Substitutions in a nanobody against a Capnocytophaga helix-turn-helix protein

The target was a DNA-binding helix-turn-helix protein from Capnocytophaga, possibly a single domain of it: MKKYTNLEEATEKVDSVLTKIRKLRLAQQLSCEQMGDILGVDTTTYRRIENGQHRLRVETLITIAKALGTTIYSLLEEPNISHTLAEG

The starting nanobody, numbered sequentially along its chain, was: QVQLQESGGGLVQAGGSLRLSCAASGSTSSIVTMDWDRQAPGKQRELVATIVDESNIEYADSVKGRFTISRDNAKNTVYLQMNSLKPEDTAVYYCNALVPIAPGYYLDYWGQGTQVTVSS

Structure prediction before any mutation:
Amino acid sequence: MKKYTNLEEATEKVDSVLTKIRKLRLAQQLSCEQMGDILGVDTTTYRRIENGQHRLRVETLITIAKALGTTIYSLLEEPNISHTLAEG
Amino acid sequence: QVQLQESGGGLVQAGGSLRLSCAASGSTSSIVTMDWDRQAPGKQRELVATIVDESNIEYADSVKGRFTISRDNAKNTVYLQMNSLKPEDTAVYYCNALVPIAPGYYLDYWGQGTQVTVSS
């Protein structure tokens, strides 16, 4: 259980961020084509970024956050899981 | 602010069907999306279906044509109808909701999950 590497944990975090990006894009009714236009990439490249099939650079993440009207802090926020907090 | 409660999971034979429900309570008027995610043992969490409204729905490729997400606004409940189930659909299914809490700041709320087991 504790044999996961720091890279594996980071990869899981990135996948969580990409999922939140997809949810926010859909909530704003933005297409992958529109996101590609904002980022200066074609639609296929954006789709690959959102699906985790293309490297996500920090600059790209910042641009996506701005396009979606959010922040990288919000995208990195852990889900609200309060079931284990005994101390408050 | 938002509580989510999943139900409808269980054990089913391959080819069978299940219908999951997710009842939302609390500050539900602020929810912008409701989603079903799933996580199989040893695998990463996967977005299964997302609903914004009846015209804005997306599915993972692995479930298209077999799963249908729908929403009953009067009951603040989202459903996932799962047909033609396969063993690879075995997972814990989580309902989640995306809520804006400030300009540009969104929180995810998650239910406790409901187990779906598809036997071959």
């Amino acid at each position: 259980m504790k044999k996961y590497t720091n890279l594996e944990e980071a990869t899981e975090k990135v996948d969580s961020v990409l999922t939140k990006i997809r949810k926010l894009r859909l909530a704003q009714q933005l297409s992958c084509e529109q996101m590609g236009d904002i980022l200066g990439v074609d639609t296929t490249t954006y789709r690959r970024i959102e699906n985790g099939q293309h490297r996500l650079r920090v600059e790209t993440l910042i641009t996506i956050a701005k396009a979606l009207g959010t922040t990288i802090y919000s995208l990195l926020e852990e889900p609200n899981i309060s079931h284990t907090l005994a101390e408050g | 602010q938002v509580q989510l409660q999943e139900s409808g999971g269980g054990l089913v034979q391959a080819g069978g069907s299940l219908r999951l429900s997710c009842a939302a309570s609390g500050s539900t008027s602020s929810i912008v999306t409701m989603d079903w995610d799933r996580q199989a043992p040893g695998k990463q969490r996967e977005l299964v279906a997302t609903i914004v409204d009846e015209s804005n729905i997306e599915y993972a490729d692995s479930v298209k044509g077999r799963f249908t997400i729908s929403r009953d606004n009067a009951k603040n409940t989202v459903y996932l109808q799962m047909n033609s189930l396969k063993p690879e659909d075995t997972a814990v299914y989580y309902c989640n909701a995306l809520v804006p809490i400030a300009p540009g700041y969104y929180l995810d709320y998650w239910g406790q999950g409901t187990q779906v087991t598809v036997s071959s």

All structures here were computed rather than measured, so every effect on binding should be read as a prediction.

Trial 1 combined N56T in CDR2 with Y105M in CDR3, and predicted affinity stayed about level. The binder's Asn56 had hydrogen-bonded to the backbone of target Leu26, while threonine bonded to target Gln29 instead. Methionine lost the tyrosine's contact with target Tyr73 and its hydrogen bond to Glu77, and only grazed Ser74, which suggested that the ring was dispensable. The starting sequence remained the working design.

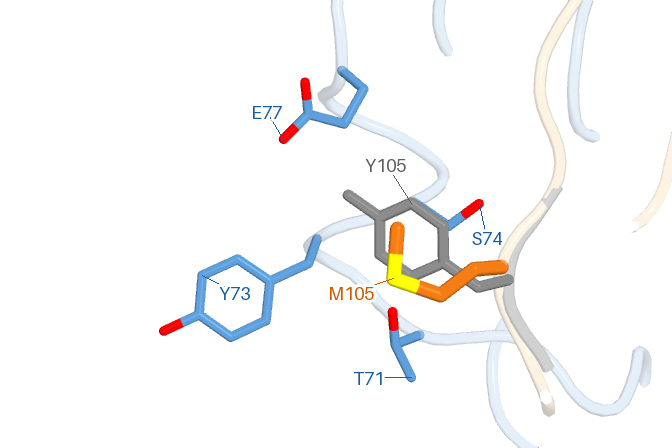
Y105M near target Tyr73, Ser74 and Glu77, with the old side chain gray, the new one orange and target residues blue. In every panel, a dashed line is a polar contact in that particular model; the discussion ignores those that don't recur across predictions.

In trial 2, D35M in CDR1, N56S and D108M in CDR3 weakened the modelled interaction. The binder's Asp35 had formed a salt bridge with target Lys23, and its Asp108 had rested against target Pro79. The variant could not be placed reliably, so the cost could not be traced to any one substitution.

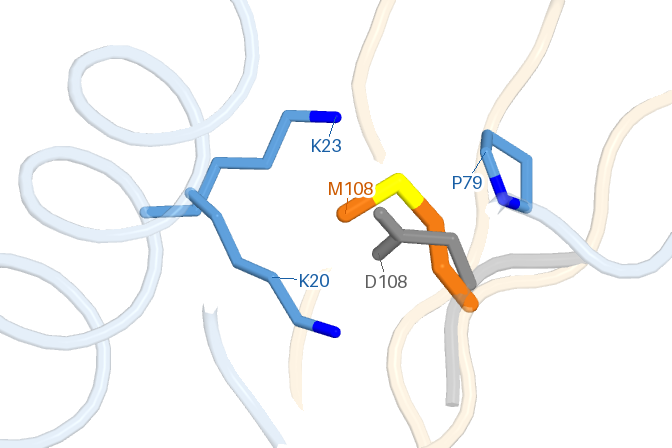
D108M near target Lys20, Lys23 and Pro79, overlaid on the earlier pose.

Trial 3 paired G104P and L107M in CDR3, and the modelled interface deteriorated. The backbone of binder Gly104 had hydrogen-bonded to target Thr70, and binder Leu107 had touched target Glu77. Proline restricts the backbone and lacks an amide hydrogen, which may have disturbed the loop, but the pose was too uncertain to tell.

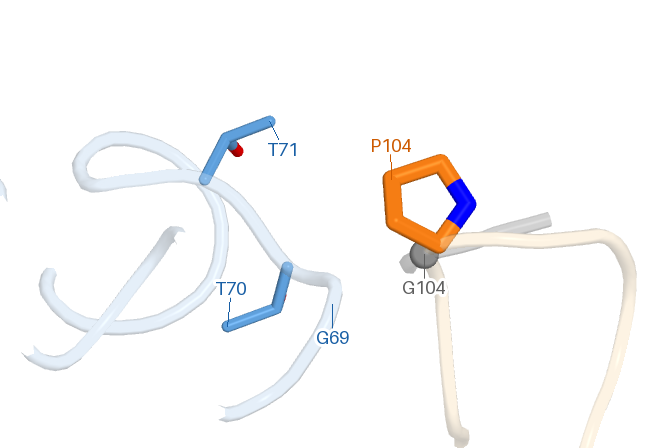
G104P beside target Gly69, Thr70 and Thr71.

With D35F and the CDR3 substitution Y109N in trial 4, predicted affinity rose. Phenylalanine gave up the salt bridge but still lay against target Lys23, whose long hydrocarbon stem can suit a nonpolar ring. Asparagine only brushed target Asn80, which the tyrosine had contacted more fully. With contacts to target Tyr73 and Glu77 also lost, the gain had no obvious structural explanation. Both substitutions entered the working design.

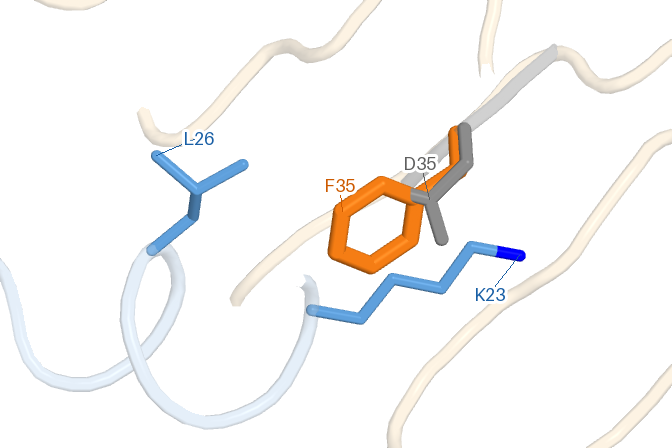
D35F beside target Lys23 and Leu26.

Trial 5, F35K with G104S, scored far below the working design and gave no dependable pose. Binder Gly104 had made only glancing contact with target Gly69 and Thr70. Replacing the ring at binder position 35 with a positive charge may have repelled target Lys23, although serine could also have contributed.

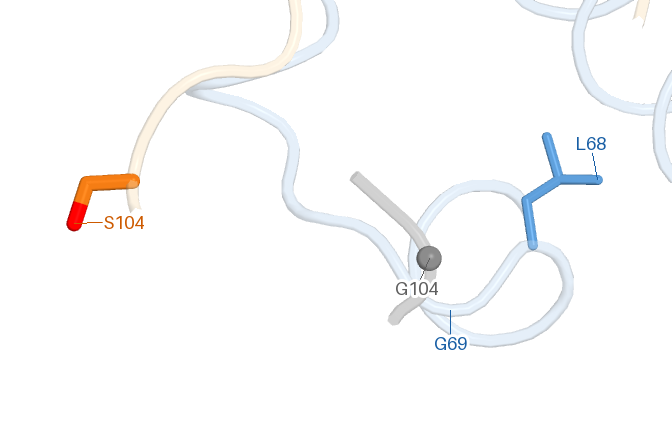
G104S near target Leu68 and Gly69, overlaid on the earlier pose.

G104L alone, in trial 6, left predicted affinity essentially unchanged. Leucine spread across target Gly69, Thr70 and Thr71, and its backbone hydrogen-bonded to both threonines. There was evidently room for a side chain, but the added contacts brought no clear benefit, and glycine was retained.

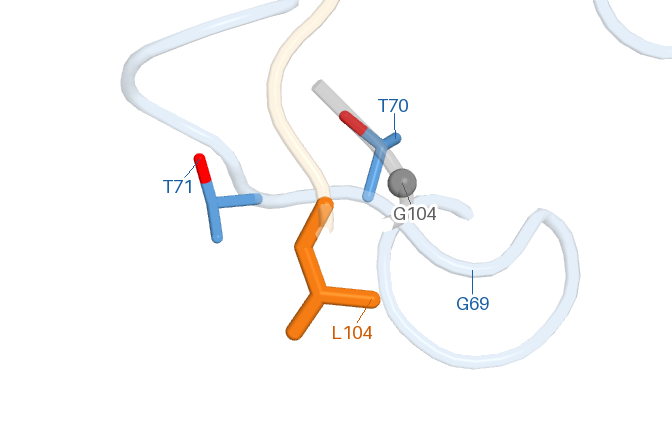
G104L against target Gly69, Thr70 and Thr71, with the old binder overlaid on the new pose.

Trial 7 introduced F35Y and, in CDR3, L98F, and the modelled interaction became much weaker. Binder Phe35 and Leu98 had both touched target Lys23, with the leucine also reaching Leu24. Enlarging both may have crowded this helix, though no trustworthy pose was available to confirm it.

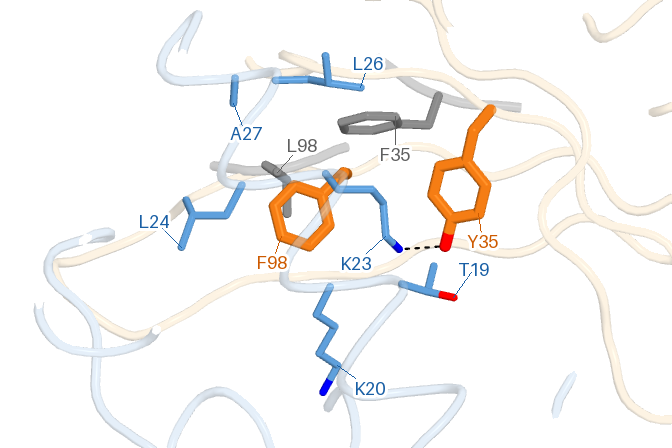
L98F and F35Y near target Lys23, Leu24, Leu26 and Ala27.

Predicted affinity fell sharply with L98S and G104N in trial 8, and the placement became uncertain. A small, polar serine would poorly replace the binder leucine's nonpolar contact with target Lys23 and Leu24. The effect of asparagine, in place of the glycine near target Gly69, could not be separated from this.

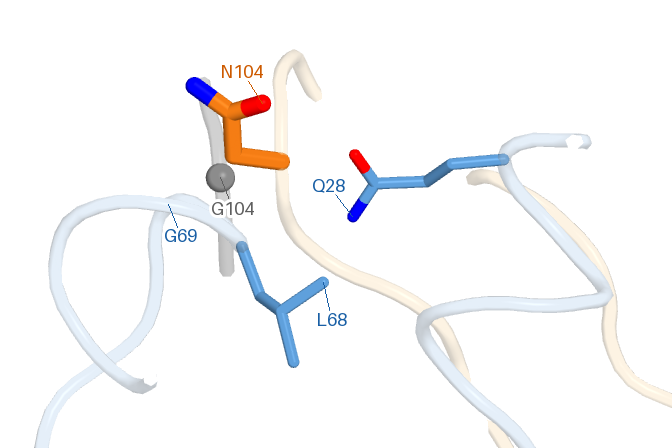
G104N near target Gln28, Leu68 and Gly69.

In trial 9, P103L and G104L in CDR3 scored far below the working design, with no reliable pose. Binder Pro103 had made no steady contact with the target. Since G104L alone had been neutral, the result pointed to the loss of proline, which perhaps held the loop in shape.

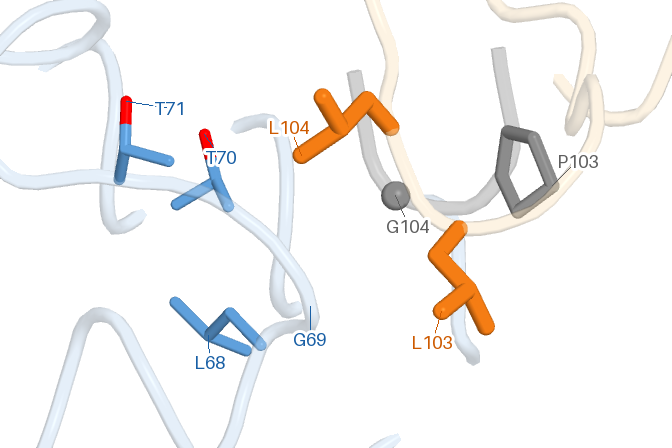
P103L and G104L near target Gly69, Thr70 and Thr71.

Trial 10 joined F35Y to the CDR3 substitution N96Y, and the modelled interface deteriorated severely. Binder Asn96 had hydrogen-bonded to target Lys23, the same residue that binder Phe35 touched. Two tyrosines may have been too bulky around that lysine, but their positions could not be established.

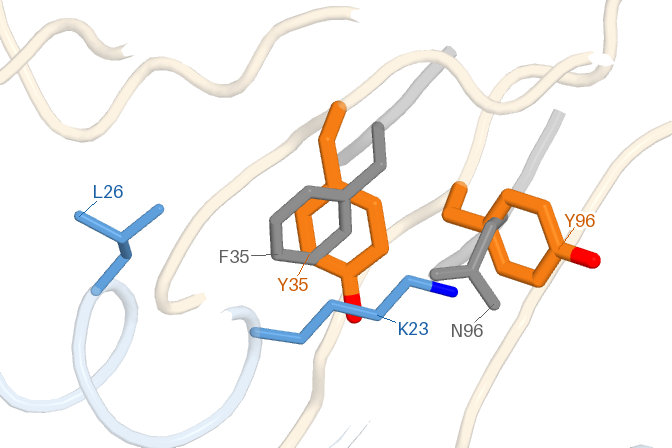
F35Y and N96Y near target Lys23 and Leu26.

Trial 11 made the single substitution Y105R, and the modelled interaction grew stronger. The binder's tyrosine had been lying against target Thr71 and Ser74, whereas arginine formed a salt bridge with target Glu77. A long, positive side chain suits this acidic partner, and the charge pair probably explained the gain. Arg105 joined the working design.

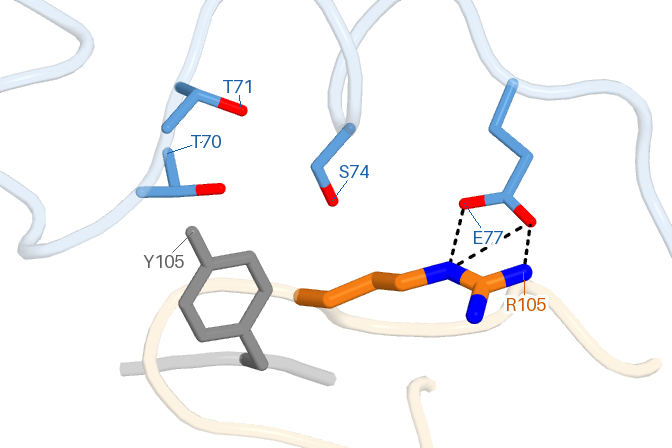
Y105R near target Thr71, Ser74 and Glu77.

F35L, L98T and G104A, tested together in trial 12, lowered predicted affinity greatly and left the pose unresolved. Binder Leu98 had been touching target Lys20, Lys23 and Leu24. Shrinking both it and binder Phe35 may have left the helix poorly covered, while the effect of alanine on the backbone bond to target Thr70 was unknown.

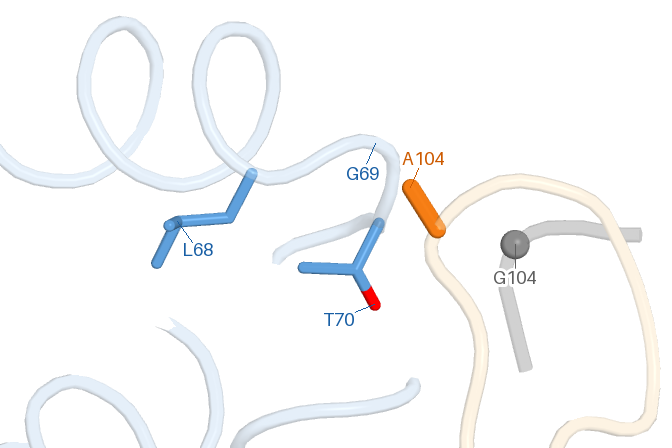
G104A near target Leu68, Gly69 and Thr70, overlaid on the earlier pose.

Trial 13 combined G104L with D108L, and the modelled interface improved. Binder Leu104 kept the backbone bond to target Thr70 and covered Gly69 to Thr71. Binder Leu108 touched target Lys23 where aspartate had touched Pro79, and preserved the backbone bond to Asn80. Nearby, binder Phe35 gained contact with target Leu26, while the binder's Gln44, Leu47 and Thr50 lost contacts. The earlier neutrality of G104L hinted at a role for D108L, but the background had changed and D108L was not tested alone. Both were carried forward.

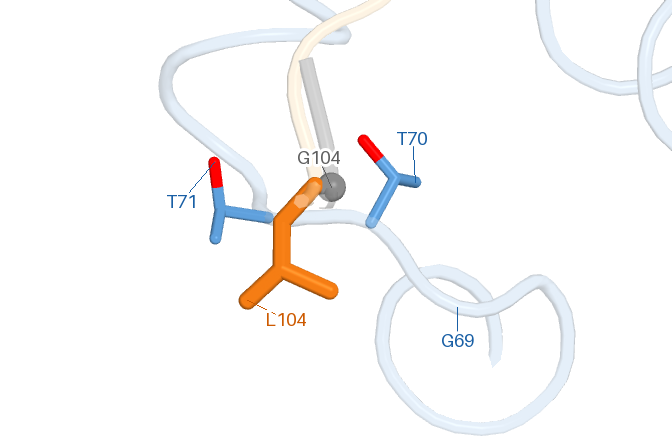
G104L against target Gly69, Thr70 and Thr71.

In trial 14, F35L and N56Y made the modelled interaction far weaker, with no dependable placement. Binder Phe35 had spanned target Lys23 and Leu26, and binder Asn56 had hydrogen-bonded to target Gln29. Leucine might have covered less of the helix than the ring did, but either substitution could have been responsible.

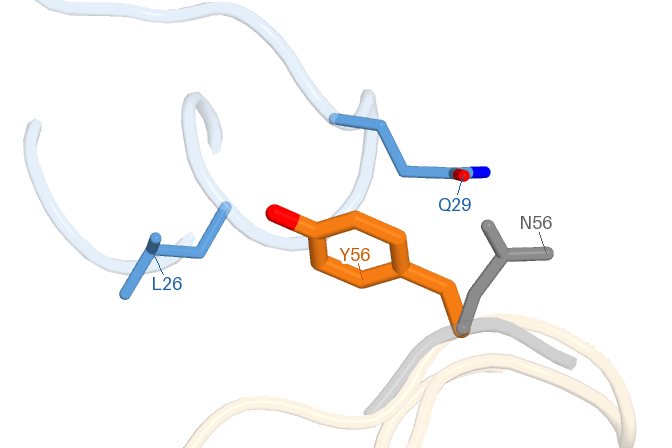
N56Y near target Leu26 and Gln29, overlaid on the earlier pose.

With L98R alone in trial 15, predicted affinity fell steeply. The binder's leucine had rested against target Leu24. Although the variant could not be positioned with confidence, a long, charged side chain plausibly fitted badly on a nonpolar patch flanked by target Lys20 and Lys23.

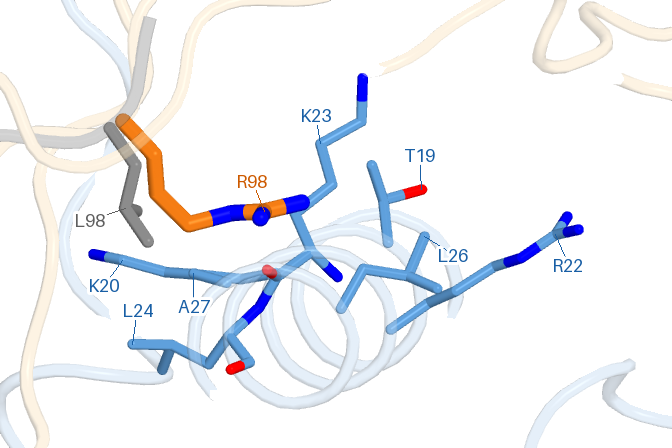
L98R near target Lys20, Lys23 and Leu24, overlaid on the earlier pose.

Trial 16, F35W with N96E, scored far below the working design. Glutamate might in principle have turned the hydrogen bond from binder Asn96 to target Lys23 into a salt bridge, but no reliable pose emerged. Both replacements were larger than the originals, so crowding around the lysine was again possible.

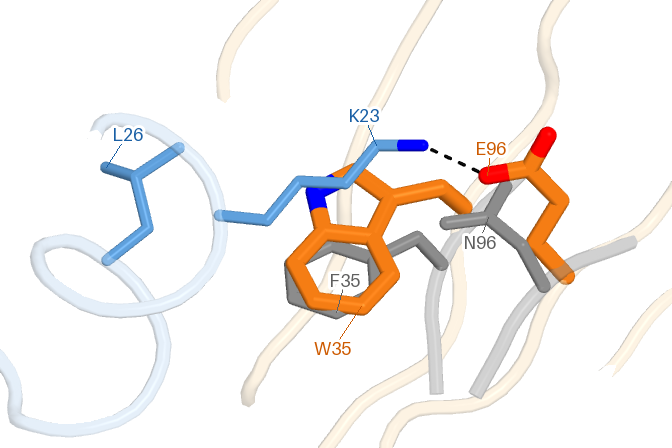
F35W and N96E near target Lys23 and Leu26.

Trial 17 brought together V32I and T33A in CDR1 with L98M, and predicted affinity rose. Isoleucine sat against target Ala27, which valine had only skimmed, and alanine kept the threonine's contact with that same residue. Methionine touched target Lys23 as well as Leu24, and binder Leu108 gained contact with target Lys20. A closer nonpolar fit along the helix was a reasonable explanation, though no single substitution could be credited. All three entered the working design.

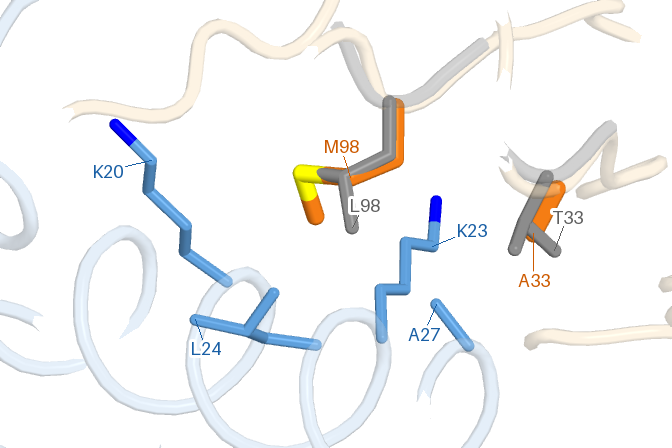
L98M and T33A near target Lys23, Leu24 and Ala27.

Trial 18 paired N56Y with L104T, and the modelled interaction held about steady. Tyrosine exchanged the hydrogen bond to target Gln29 for contact with Leu26 and Gln29, while binder Asp53 picked up a bond to that glutamine. Threonine lost contact with target Thr71 but kept Gly69, Thr70 and the backbone bond. Neither was adopted, but tolerance of N56Y here cast suspicion on F35L in trial 14.

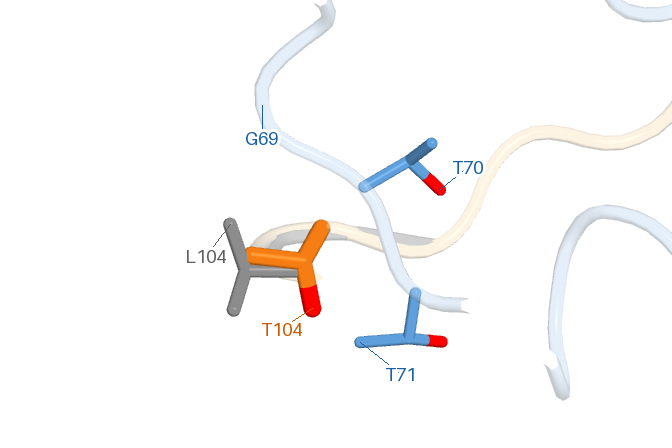
L104T beside target Gly69, Thr70 and Thr71.

In trial 19, the CDR3 substitutions M98N, L107D and L108V caused the modelled interface to deteriorate badly, leaving the pose uncertain. Asparagine and valine may have withdrawn nonpolar cover from target Lys20, Lys23 and Leu24. Aspartate put a negative charge where the binder's leucine had touched target Glu77 and Asn80, and might have been repelled by the glutamate.

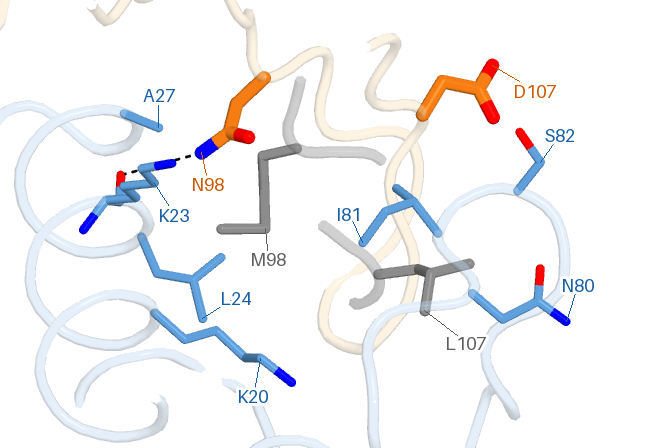
M98N and L107D near target Lys23, Leu24 and Asn80.

The best design overall came from trial 17 and carried V32I, T33A, D35F, L98M, G104L, Y105R, D108L and Y109N. Its predicted affinity was far above that of the start, and its interface was modelled with confidence. Its sequence was: QVQLQESGGGLVQAGGSLRLSCAASGSTSSIIAMFWDRQAPGKQRELVATIVDESNIEYADSVKGRFTISRDNAKNTVYLQMNSLKPEDTAVYYCNAMVPIAPLRYLLNWGQGTQVTVSS

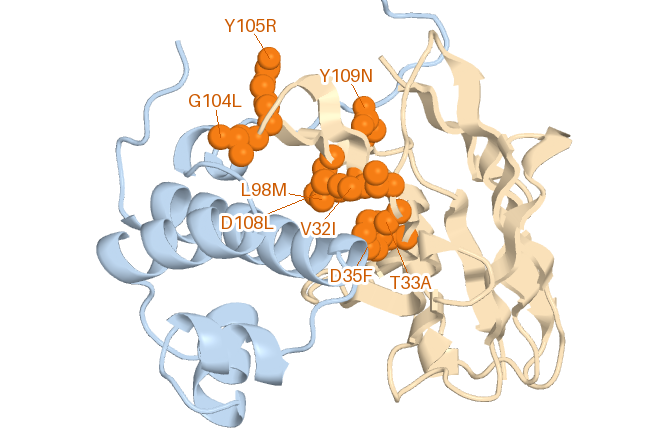
The final complex, with the target pale blue, the binder pale orange and side chains that differ from the start as orange spheres.

The predictions favored nonpolar cover for the target helix from Lys20 to Ala27, supplied by binder Ile32, Ala33, Phe35, Met98 and Leu108, with binder Asp37 and Asn96 providing polar partners for target Lys23. They also favored arginine at binder position 105, opposite target Glu77. Binder Tyr106 hydrogen-bonded to target Lys20 and Ser74 in both the starting and final models, and backbone bonds from binder Leu108 and Trp110 secured the target loop at Asn80 and Ser82. Binder positions 56 and 104 were more permissive, with glycine, leucine or threonine at 104 all able to make the backbone bond to target Thr70.

The predictions argued against arginine at binder position 98 and against replacing binder Pro103 with leucine. More tentatively, since these changes came only in combinations, they disfavored small polar or aromatic residues at 98, any tested replacement of Phe35 or Asn96, and a negative charge at 107.